Biochemist: Let's go through a 64-residue minibinder against the gliding motility-associated C-terminal domain-containing protein of a Saprospiraceae bacterium. The chain shown may be only one domain of it.
Target sequence: MTTSKPFLPHYLFLIIACTAPFLSCKKDGNSNVLNGCCDTPAINATVGLGHVYVPNVFTPNGDGINDRLVVNGDQNIILIRSFRVSDKEGTTVFYAEDVTPNDPTNAWDGTVNAKYKNGVYSIVMVVEAFDNATATLQGKVCNYRCLDSGEEEPISGAGCQFPAQVLNGVYDPSLPSVESSGCFE
Starting binder sequence: QTFADDAREVMQHLHKPIDSKEKLDKAIKMYNDLAKKYGESVKKNPEHLQLYEKTKEKYKEKVQ

The two are predicted to dock like this:
Amino acid sequence: MTTSKPFLPHYLFLIIACTAPFLSCKKDGNSNVLNGCCDTPAINATVGLGHVYVPNVFTPNGDGINDRLVVNGDQNIILIRSFRVSDKEGTTVFYAEDVTPNDPTNAWDGTVNAKYKNGVYSIVMVVEAFDNATATLQGKVCNYRCLDSGEEEPISGAGCQFPAQVLNGVYDPSLPSVESSGCFE
Amino acid sequence: QTFADDAREVMQHLHKPIDSKEKLDKAIKMYNDLAKKYGESVKKNPEHLQLYEKTKEKYKEKVQ
């Protein structure tokens, strides 16, 4: 009874208040977008004799630290033939071909249509190694801009593997994340 | 640059279609430069020697 013939005055107020909730709805669009951040391990795979590491989180906030989703590879990795990032609906938000490992210049900067968009994204990539090995790898990555701590609610850093935690193209958990923001607990 | 970086650059070029004279000339120059700079020193490092031999194998496939 509370739903079917909800008094037109109620819906008219809700429509007018929906202008206010409409503004609130515009702001609420990202409230759950970081759910599942760092729950899936980073891509950390062997391709033939080579190792590939793709972080499961990056923080594109312009501080020069962890800003780009770099694909890392050791000396046995020739290139990433294709690298595709998709949102939860399956829409491609970033695509590159013939990507050089360890090179931030071609790495995703976390923008979608020139706007930063926090969220958990899917990666599919094809990797080629020196010994003629090739592999299709899949994973997830958390795009978390991480501005001043007062502007973002902190998330758990447990399980997060950052761009900075790399040595010679290989993930090294002994290295610090060098993330200094208050965005991770 | 290191040997691994230079070998990677040669292999990246060789893994693309070589469908023009400019690309062919570049492939020849890149491989010859790699061989001249590193051809002796790679013999002292088994991992580098393996990369070098794979690079040479690909070069022969694409250029010959």
How does the starting design sit?

Structural biologist: Two binder helices do the work. On helix 1, Ala7 and Met11 pack on the target's Phe130, and Met11 also reaches Ile78. Arg8 and Gln12 hydrogen-bond to target backbone, at Asp74 and Ile77 for Arg8 and at Ile78 for Gln12. His15 packs on Ile78 and hydrogen-bonds to Glu128. On helix 3, Glu47, Leu51 and Lys54 meet the loops around Gln75 and Phe130. All of this is computed, not measured: the poses are models, and each binding change reflects how a structure prediction model rates that variant's interface.

Biochemist: The first step is A7G, in helix 1, where Ala7 packs on target Phe130. Should it go into the affinity-maturation round?

Structural biologist: No; it is predicted to undermine binding badly, so the starting design stays the current lead. Glycine has no side chain to offer Phe130, and the model gives it no dependable placement. Losing that small nonpolar contact, along with glycine's tendency to loosen a helix, is a likely reason.

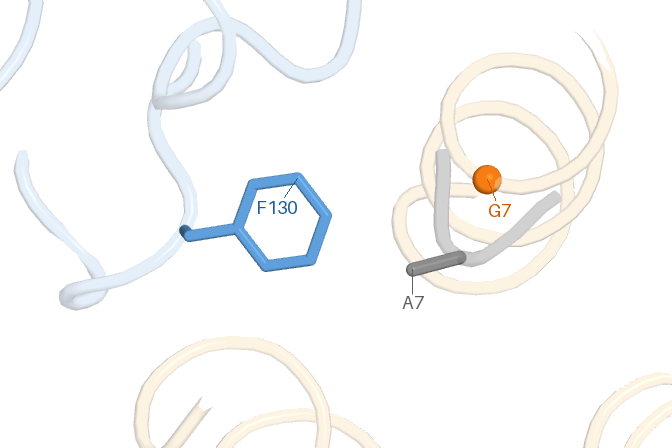
A7G modelled on the earlier design's pose, near target Phe130, with the old side chain in gray, the new one in orange and the target in blue. In every panel, a dashed line is a polar contact in that particular model; the text goes by what most predictions agree on, which may be fewer bonds.

Biochemist: Next is A4H, one turn earlier in helix 1. Ala4 comes close to target Gln75 but makes little contact. Does histidine there reduce binding to the target?

Structural biologist: No, predicted binding holds, and the current lead is unchanged. His4 hydrogen-bonds to Gln75 and Asn76 and packs on Phe130. Meanwhile Arg8 loses its hydrogen bond to the Asp74 backbone and its packing on Pro101, and Gln12 lets go of Leu79. The gains and losses may roughly cancel.

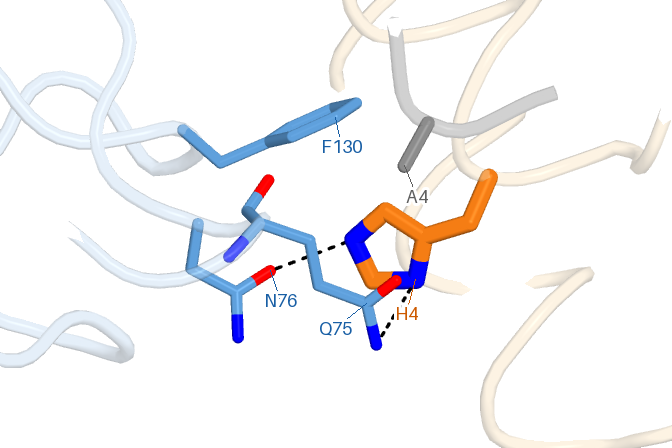
A4H beside target residues Gln75, Asn76 and Phe130.

Biochemist: K16M comes next, in the loop after helix 1, where Lys16 lies against target Asp98. Where does this variant land relative to the current lead?

Structural biologist: Far below it, by prediction, so lysine stays. Methionine's position isn't reliably modelled, so there are no new contacts to judge. The likely cost is charge: lysine's positive group suits the acidic Asp98, and methionine has none.

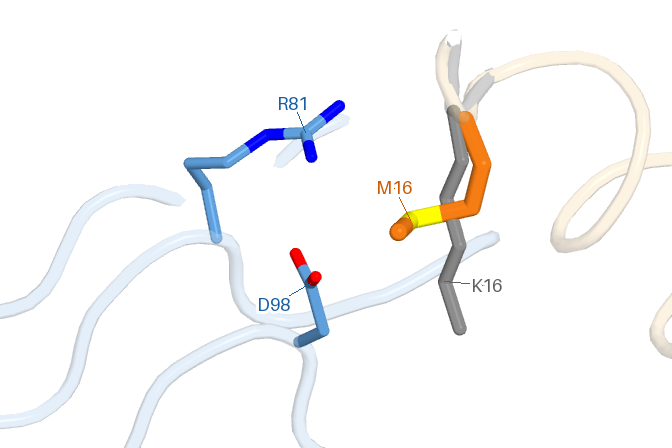
K16M modelled on the earlier design's pose, near target Arg81 and Asp98.

Biochemist: Now R8L, back in helix 1. Arg8 hydrogen-bonds to the backbone of target Asp74 and Ile77 and packs on Ile78 and Pro101. Is the leucine variant predicted to be the better binder here?

Structural biologist: No, it is predicted worse, and the current lead keeps Arg8. Leu8 has no trustworthy pose. Its side chain cannot hydrogen-bond, so the backbone partners at Asp74 and Ile77 probably go unsatisfied.

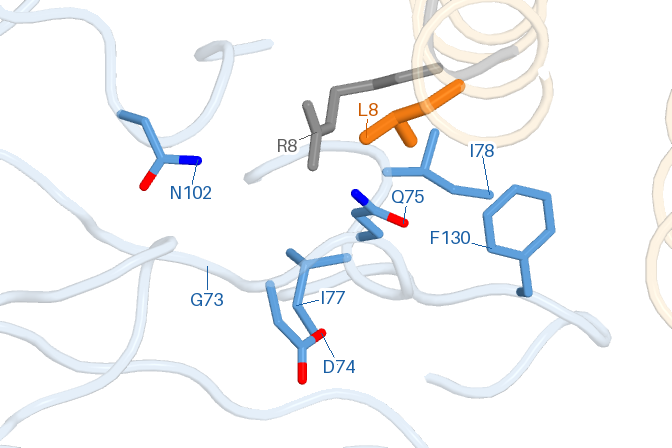
R8L near target residues Gly73, Asp74, Gln75, Ile77, Ile78, Asn102 and Phe130.

Biochemist: Same position, but with a polar residue: R8N. Should it go into the affinity-maturation round?

Structural biologist: No; it is predicted to undermine binding severely, and Arg8 remains. Asparagine can hydrogen-bond, but it is much shorter than arginine and probably can't reach the same backbone groups. The model doesn't settle on a position for it, so that remains a guess.

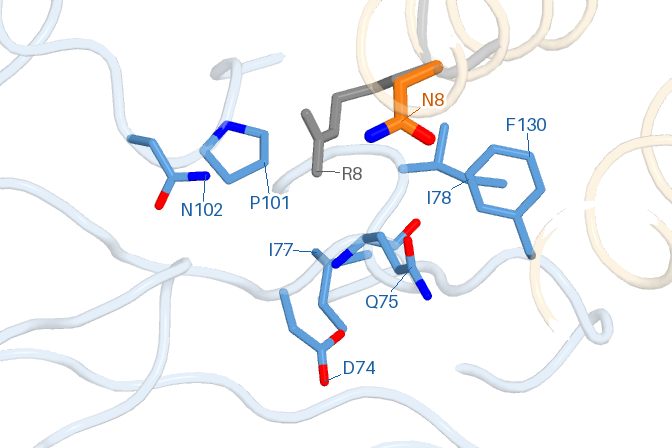
R8N modelled on the earlier design's pose, near target residues Asp74, Gln75, Ile77, Ile78, Pro101, Asn102 and Phe130.

Biochemist: Back to Ala7, this time as A7K, which puts a long, charged chain next to target Phe130. Does it reduce binding?

Structural biologist: No, predicted binding holds, though the current lead still carries Ala7. Lys7 keeps the packing on Phe130 and adds a hydrogen bond to the Gln75 backbone. Elsewhere, His15's backbone hydrogen bond to Arg81, Glu47's bond to Gln75 and Lys54's contact with Asp131 all disappear, which may offset the gain.

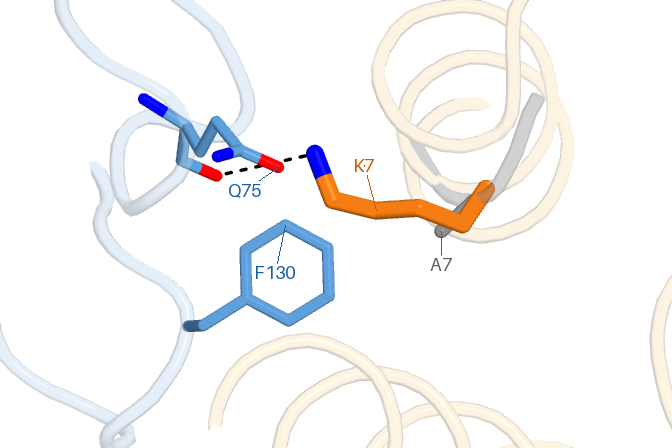
A7K beside target Gln75 and Phe130.

Biochemist: K54F moves us to helix 3, where Lys54 packs on target Asp131. Where does the phenylalanine variant land relative to the current lead?

Structural biologist: Far above it, by prediction, so K54F is carried forward in the new lead. Phe54 still touches Asp131 and now also packs on Leu49 and Phe130. The substitution gives up a positive charge near an acidic residue, but the added nonpolar and aromatic contact probably outweighs that.

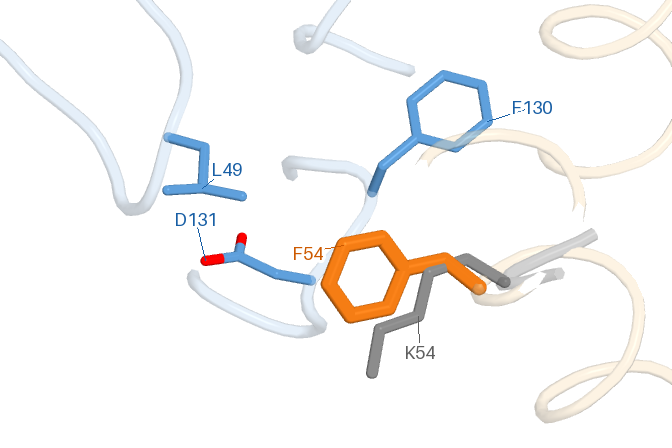
K54F beside target Leu49, Phe130 and Asp131.

Biochemist: With Phe54 in place, H15N is next. His15, in helix 1, packs on target Ile78, hydrogen-bonds to Glu128, and makes a hydrogen bond to Arg81 through its own backbone. Is the asparagine variant predicted to be the better binder?

Structural biologist: No, it is predicted worse, and His15 stays in the current lead. Asn15 keeps the bond to Glu128 but loses the packing on Ile78 and the backbone bond to Arg81. Arg8's packing on Phe130 and Lys16's on Asp98 go too. Asparagine's smaller side chain probably covers Ile78 less well.

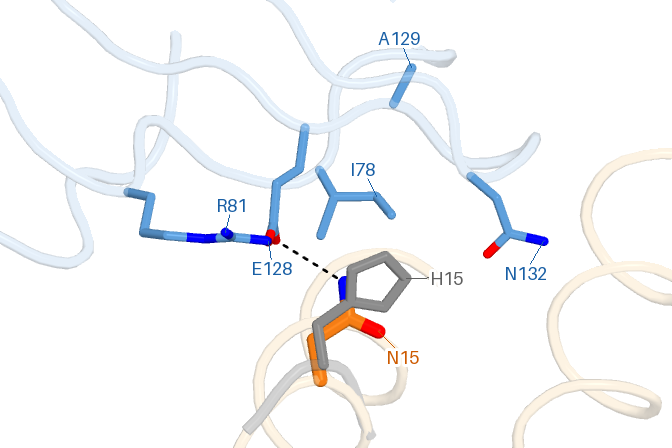
H15N near target residues Ile78, Arg81, Glu128, Ala129 and Asn132.

Biochemist: A4H comes round again, now on the lead that carries Phe54. Should it go into the affinity-maturation round this time?

Structural biologist: Yes; it is predicted to boost binding, and the new lead carries both K54F and A4H. His4 packs on Gln75 and Phe130 and hydrogen-bonds to Asn76. Arg8 shifts its contacts from Asp74, Ile78 and Pro101 to Gln75, while keeping its bond to the Ile77 backbone. On the starting design the same substitution made no clear difference, so its value may depend on Phe54, which also packs on Phe130.

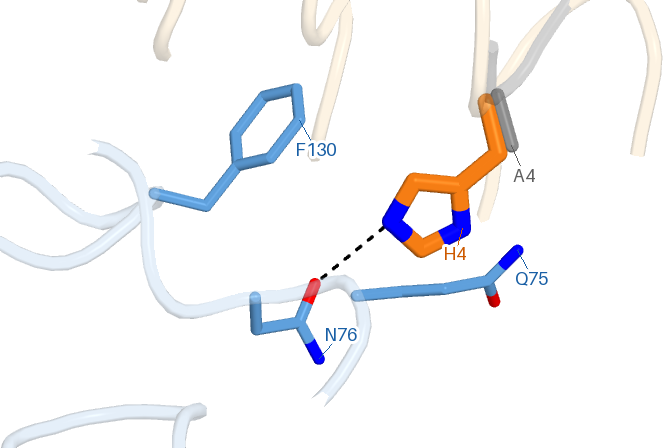
A4H with the old binder laid onto the new pose, near target Gln75, Asn76 and Phe130.

Biochemist: T55K is the neighbour of Phe54 in helix 3. Thr55 has only marginal contact with target Phe130. Does lysine reduce binding?

Structural biologist: Yes, by a wide margin in the prediction, so Thr55 stays. Lys55 has no dependable pose, and Thr55 had little contact to lose. The contacts don't explain a drop this large.

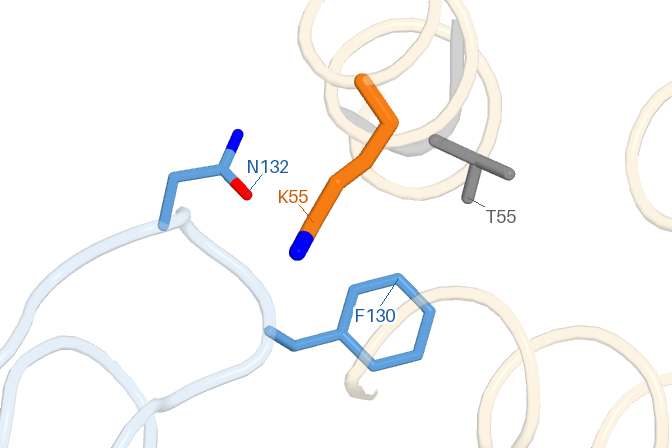
T55K modelled on the earlier design's pose, near target Phe130 and Asn132.

Biochemist: K58R keeps the positive charge, further along helix 3, where Lys58 is at the fringe of target Asn132. Where does it land relative to the current lead?

Structural biologist: Far below it, by prediction, and Lys58 is kept. Arg58 makes the same slight contact with Asn132, and no other contact changes. Nothing in the model's interface accounts for the result.

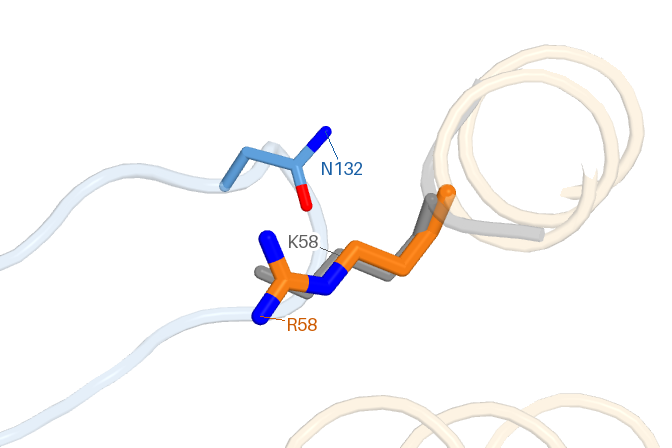
K58R beside target Asn132.

Biochemist: F54L tests the new phenylalanine, which in the current lead packs on target Phe130 and Asp131. Is leucine predicted to be the better binder here?

Structural biologist: No, it is predicted worse, so Phe54 stays. Leu54 touches the same two residues, but His4 loses its packing on Phe130, Arg8 its bond to the Gln75 backbone, and His15 its packing on Glu128. Leucine is nonpolar too, so the difference may lie in phenylalanine's larger, aromatic face.

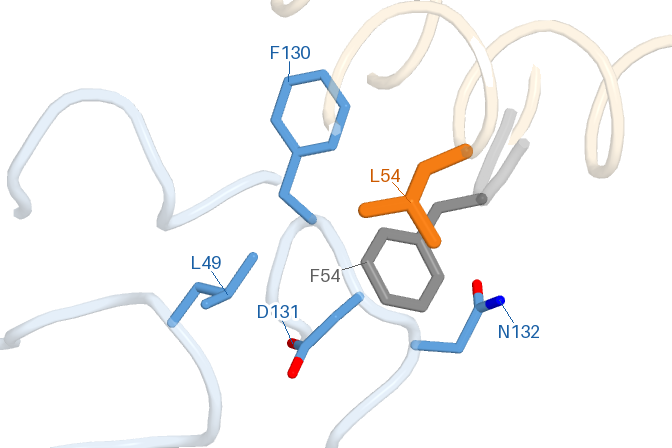
F54L near target Leu49, Phe130, Asp131 and Asn132.

Biochemist: M11Y is in the middle of helix 1, where Met11 packs on target Ile78 and Phe130. Should it go into the affinity-maturation round?

Structural biologist: No; it is predicted to undermine binding heavily, and Met11 remains. Tyr11 isn't placed with confidence. A bulkier, more rigid ring may not fit where flexible methionine does.

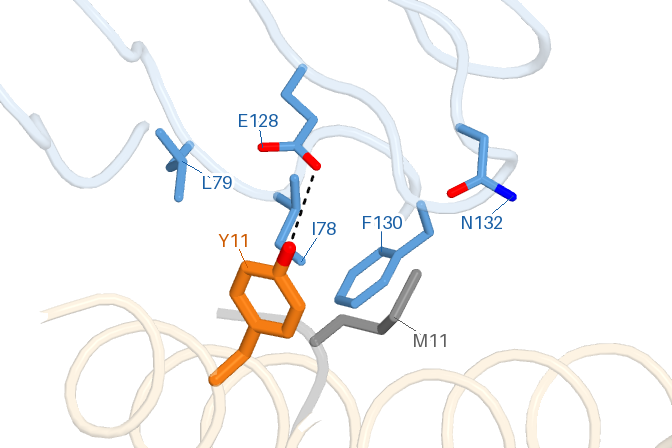
M11Y near target residues Ile78, Leu79, Glu128, Phe130 and Asn132.

Biochemist: E57F puts another aromatic on helix 3, where Glu57 only grazes target Asn132. Does it reduce binding?

Structural biologist: Yes, greatly, according to the prediction, and Glu57 stays. Phe57 has no reliable pose. The only known neighbour, Asn132, is polar and offers a phenylalanine little, but that hardly explains so large a fall.

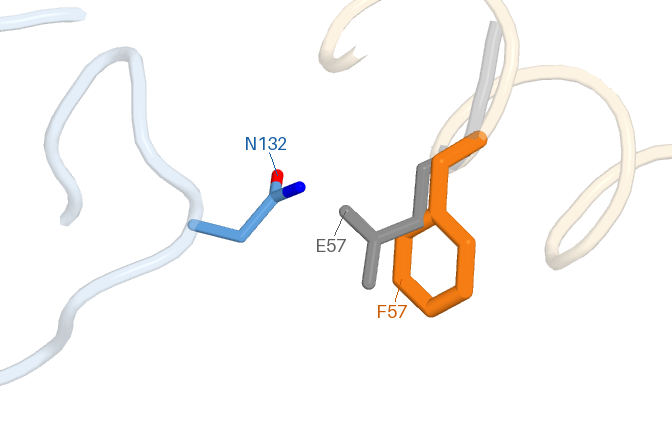
E57F modelled on the earlier design's pose, near target Asn132.

Biochemist: R8I returns to position 8. In the current lead, Arg8 hydrogen-bonds to the backbone of target Gln75 and Ile77 and packs on Gln75. Where does isoleucine land?

Structural biologist: Far below the current lead, by prediction, so Arg8 is retained. Ile8 packs on Gln75 and Phe130, and His4 picks up a bond to the Gln75 backbone. But both of Arg8's hydrogen bonds are gone, and nonpolar packing probably doesn't replace them.

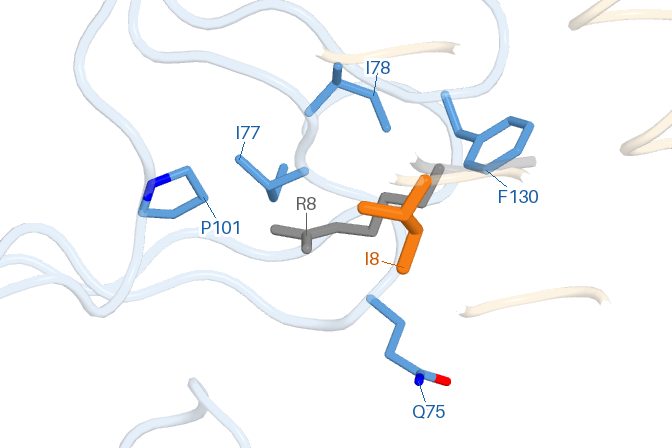
R8I near target residues Gln75, Ile77, Ile78, Pro101 and Phe130.

Biochemist: R8E keeps a polar side chain but reverses the charge. Is it predicted to be the better binder?

Structural biologist: No, it is predicted far worse, and Arg8 stays. Glu8 has no confident placement. A negative charge is probably unwelcome beside backbone carbonyls and near the acidic Asp74.

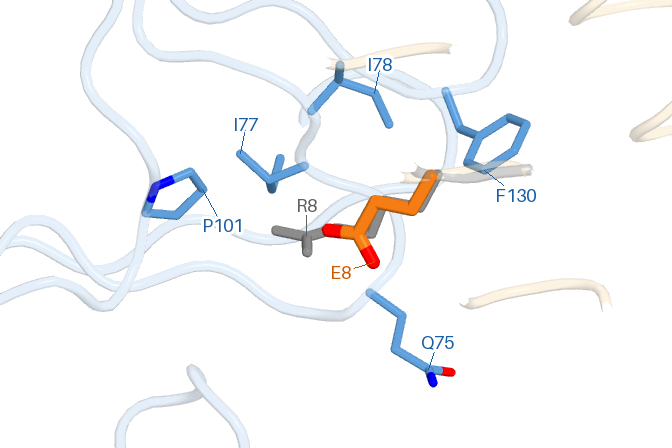
R8E modelled on the earlier design's pose, near target residues Gln75, Ile77, Ile78, Pro101 and Phe130.

Biochemist: R8Q is close to glutamate in size, but neutral. Should it go into the affinity-maturation round?

Structural biologist: Optional; predicted binding seems unaffected, and the current lead keeps Arg8. Gln8 still packs on Gln75 and hydrogen-bonds to the Ile77 backbone, though the bond at Gln75 is lost. Keeping the Ile77 bond may be what counts.

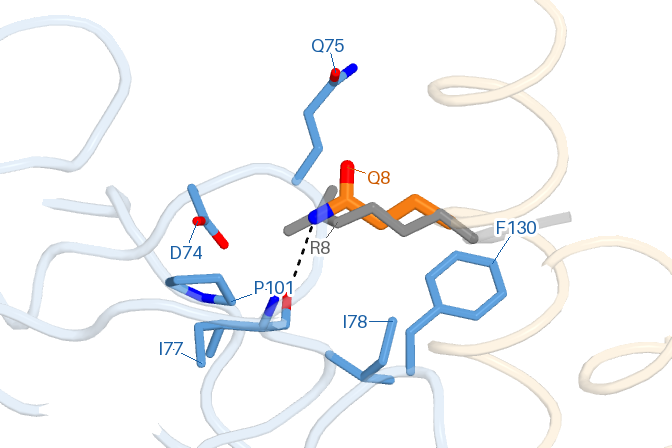
R8Q near target residues Asp74, Gln75, Ile77, Ile78, Pro101 and Phe130.

Biochemist: And R8M, which is long and flexible but nonpolar. Does it reduce binding?

Structural biologist: Yes, by a large margin in the prediction, so Arg8 stays. Met8 packs on Gln75, Ile78 and Phe130, more residues than Arg8 does, yet it makes no hydrogen bonds. As with isoleucine, extra packing doesn't seem to make up for them.

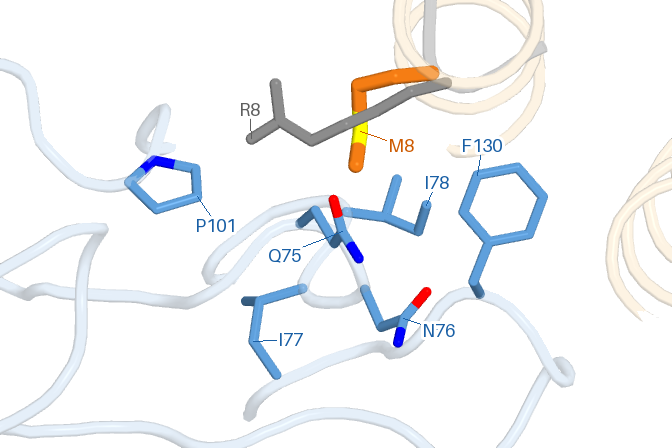
R8M near target residues Gln75, Asn76, Ile77, Ile78, Pro101 and Phe130.

Biochemist: So which design is the overall best?

Structural biologist: The one carrying K54F and A4H, predicted to bind far better than the starting design.
Final binder sequence: QTFHDDAREVMQHLHKPIDSKEKLDKAIKMYNDLAKKYGESVKKNPEHLQLYEFTKEKYKEKVQ

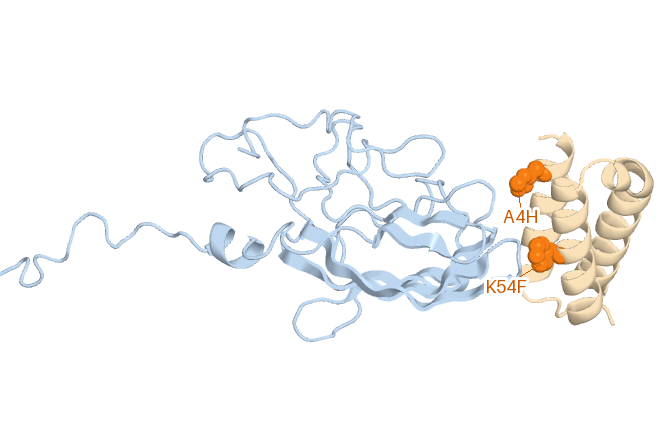
The whole final complex, with the target in pale blue, the binder in pale orange, and the side chains that differ from the start, His4 and Phe54, as orange spheres.

Biochemist: What does this target want from a binder?

Structural biologist: The predictions favor covering the target's Phe130 from both helices. Position 54 wants a large aromatic: phenylalanine is favored over both lysine and leucine. Histidine at position 4 helps once Phe54 is present, but showed no clear benefit without it. Position 7 tolerates alanine or lysine, not glycine, and position 11 favors methionine over tyrosine.

Position 8 needs a side chain that is long, can hydrogen-bond and isn't negative. Arginine and glutamine both serve, while leucine, isoleucine, methionine, asparagine and glutamate are all predicted to cost binding. Histidine at 15 is favored over asparagine, and lysine at 16, facing Asp98, over methionine.

Avoid trading position 8's hydrogen bonds for greasy contact. Be wary, too, of the helix 3 edge: T55K, E57F and K58R are all predicted to be very costly, for reasons the contacts don't show. Whether any of these designs truly binds is still unknown.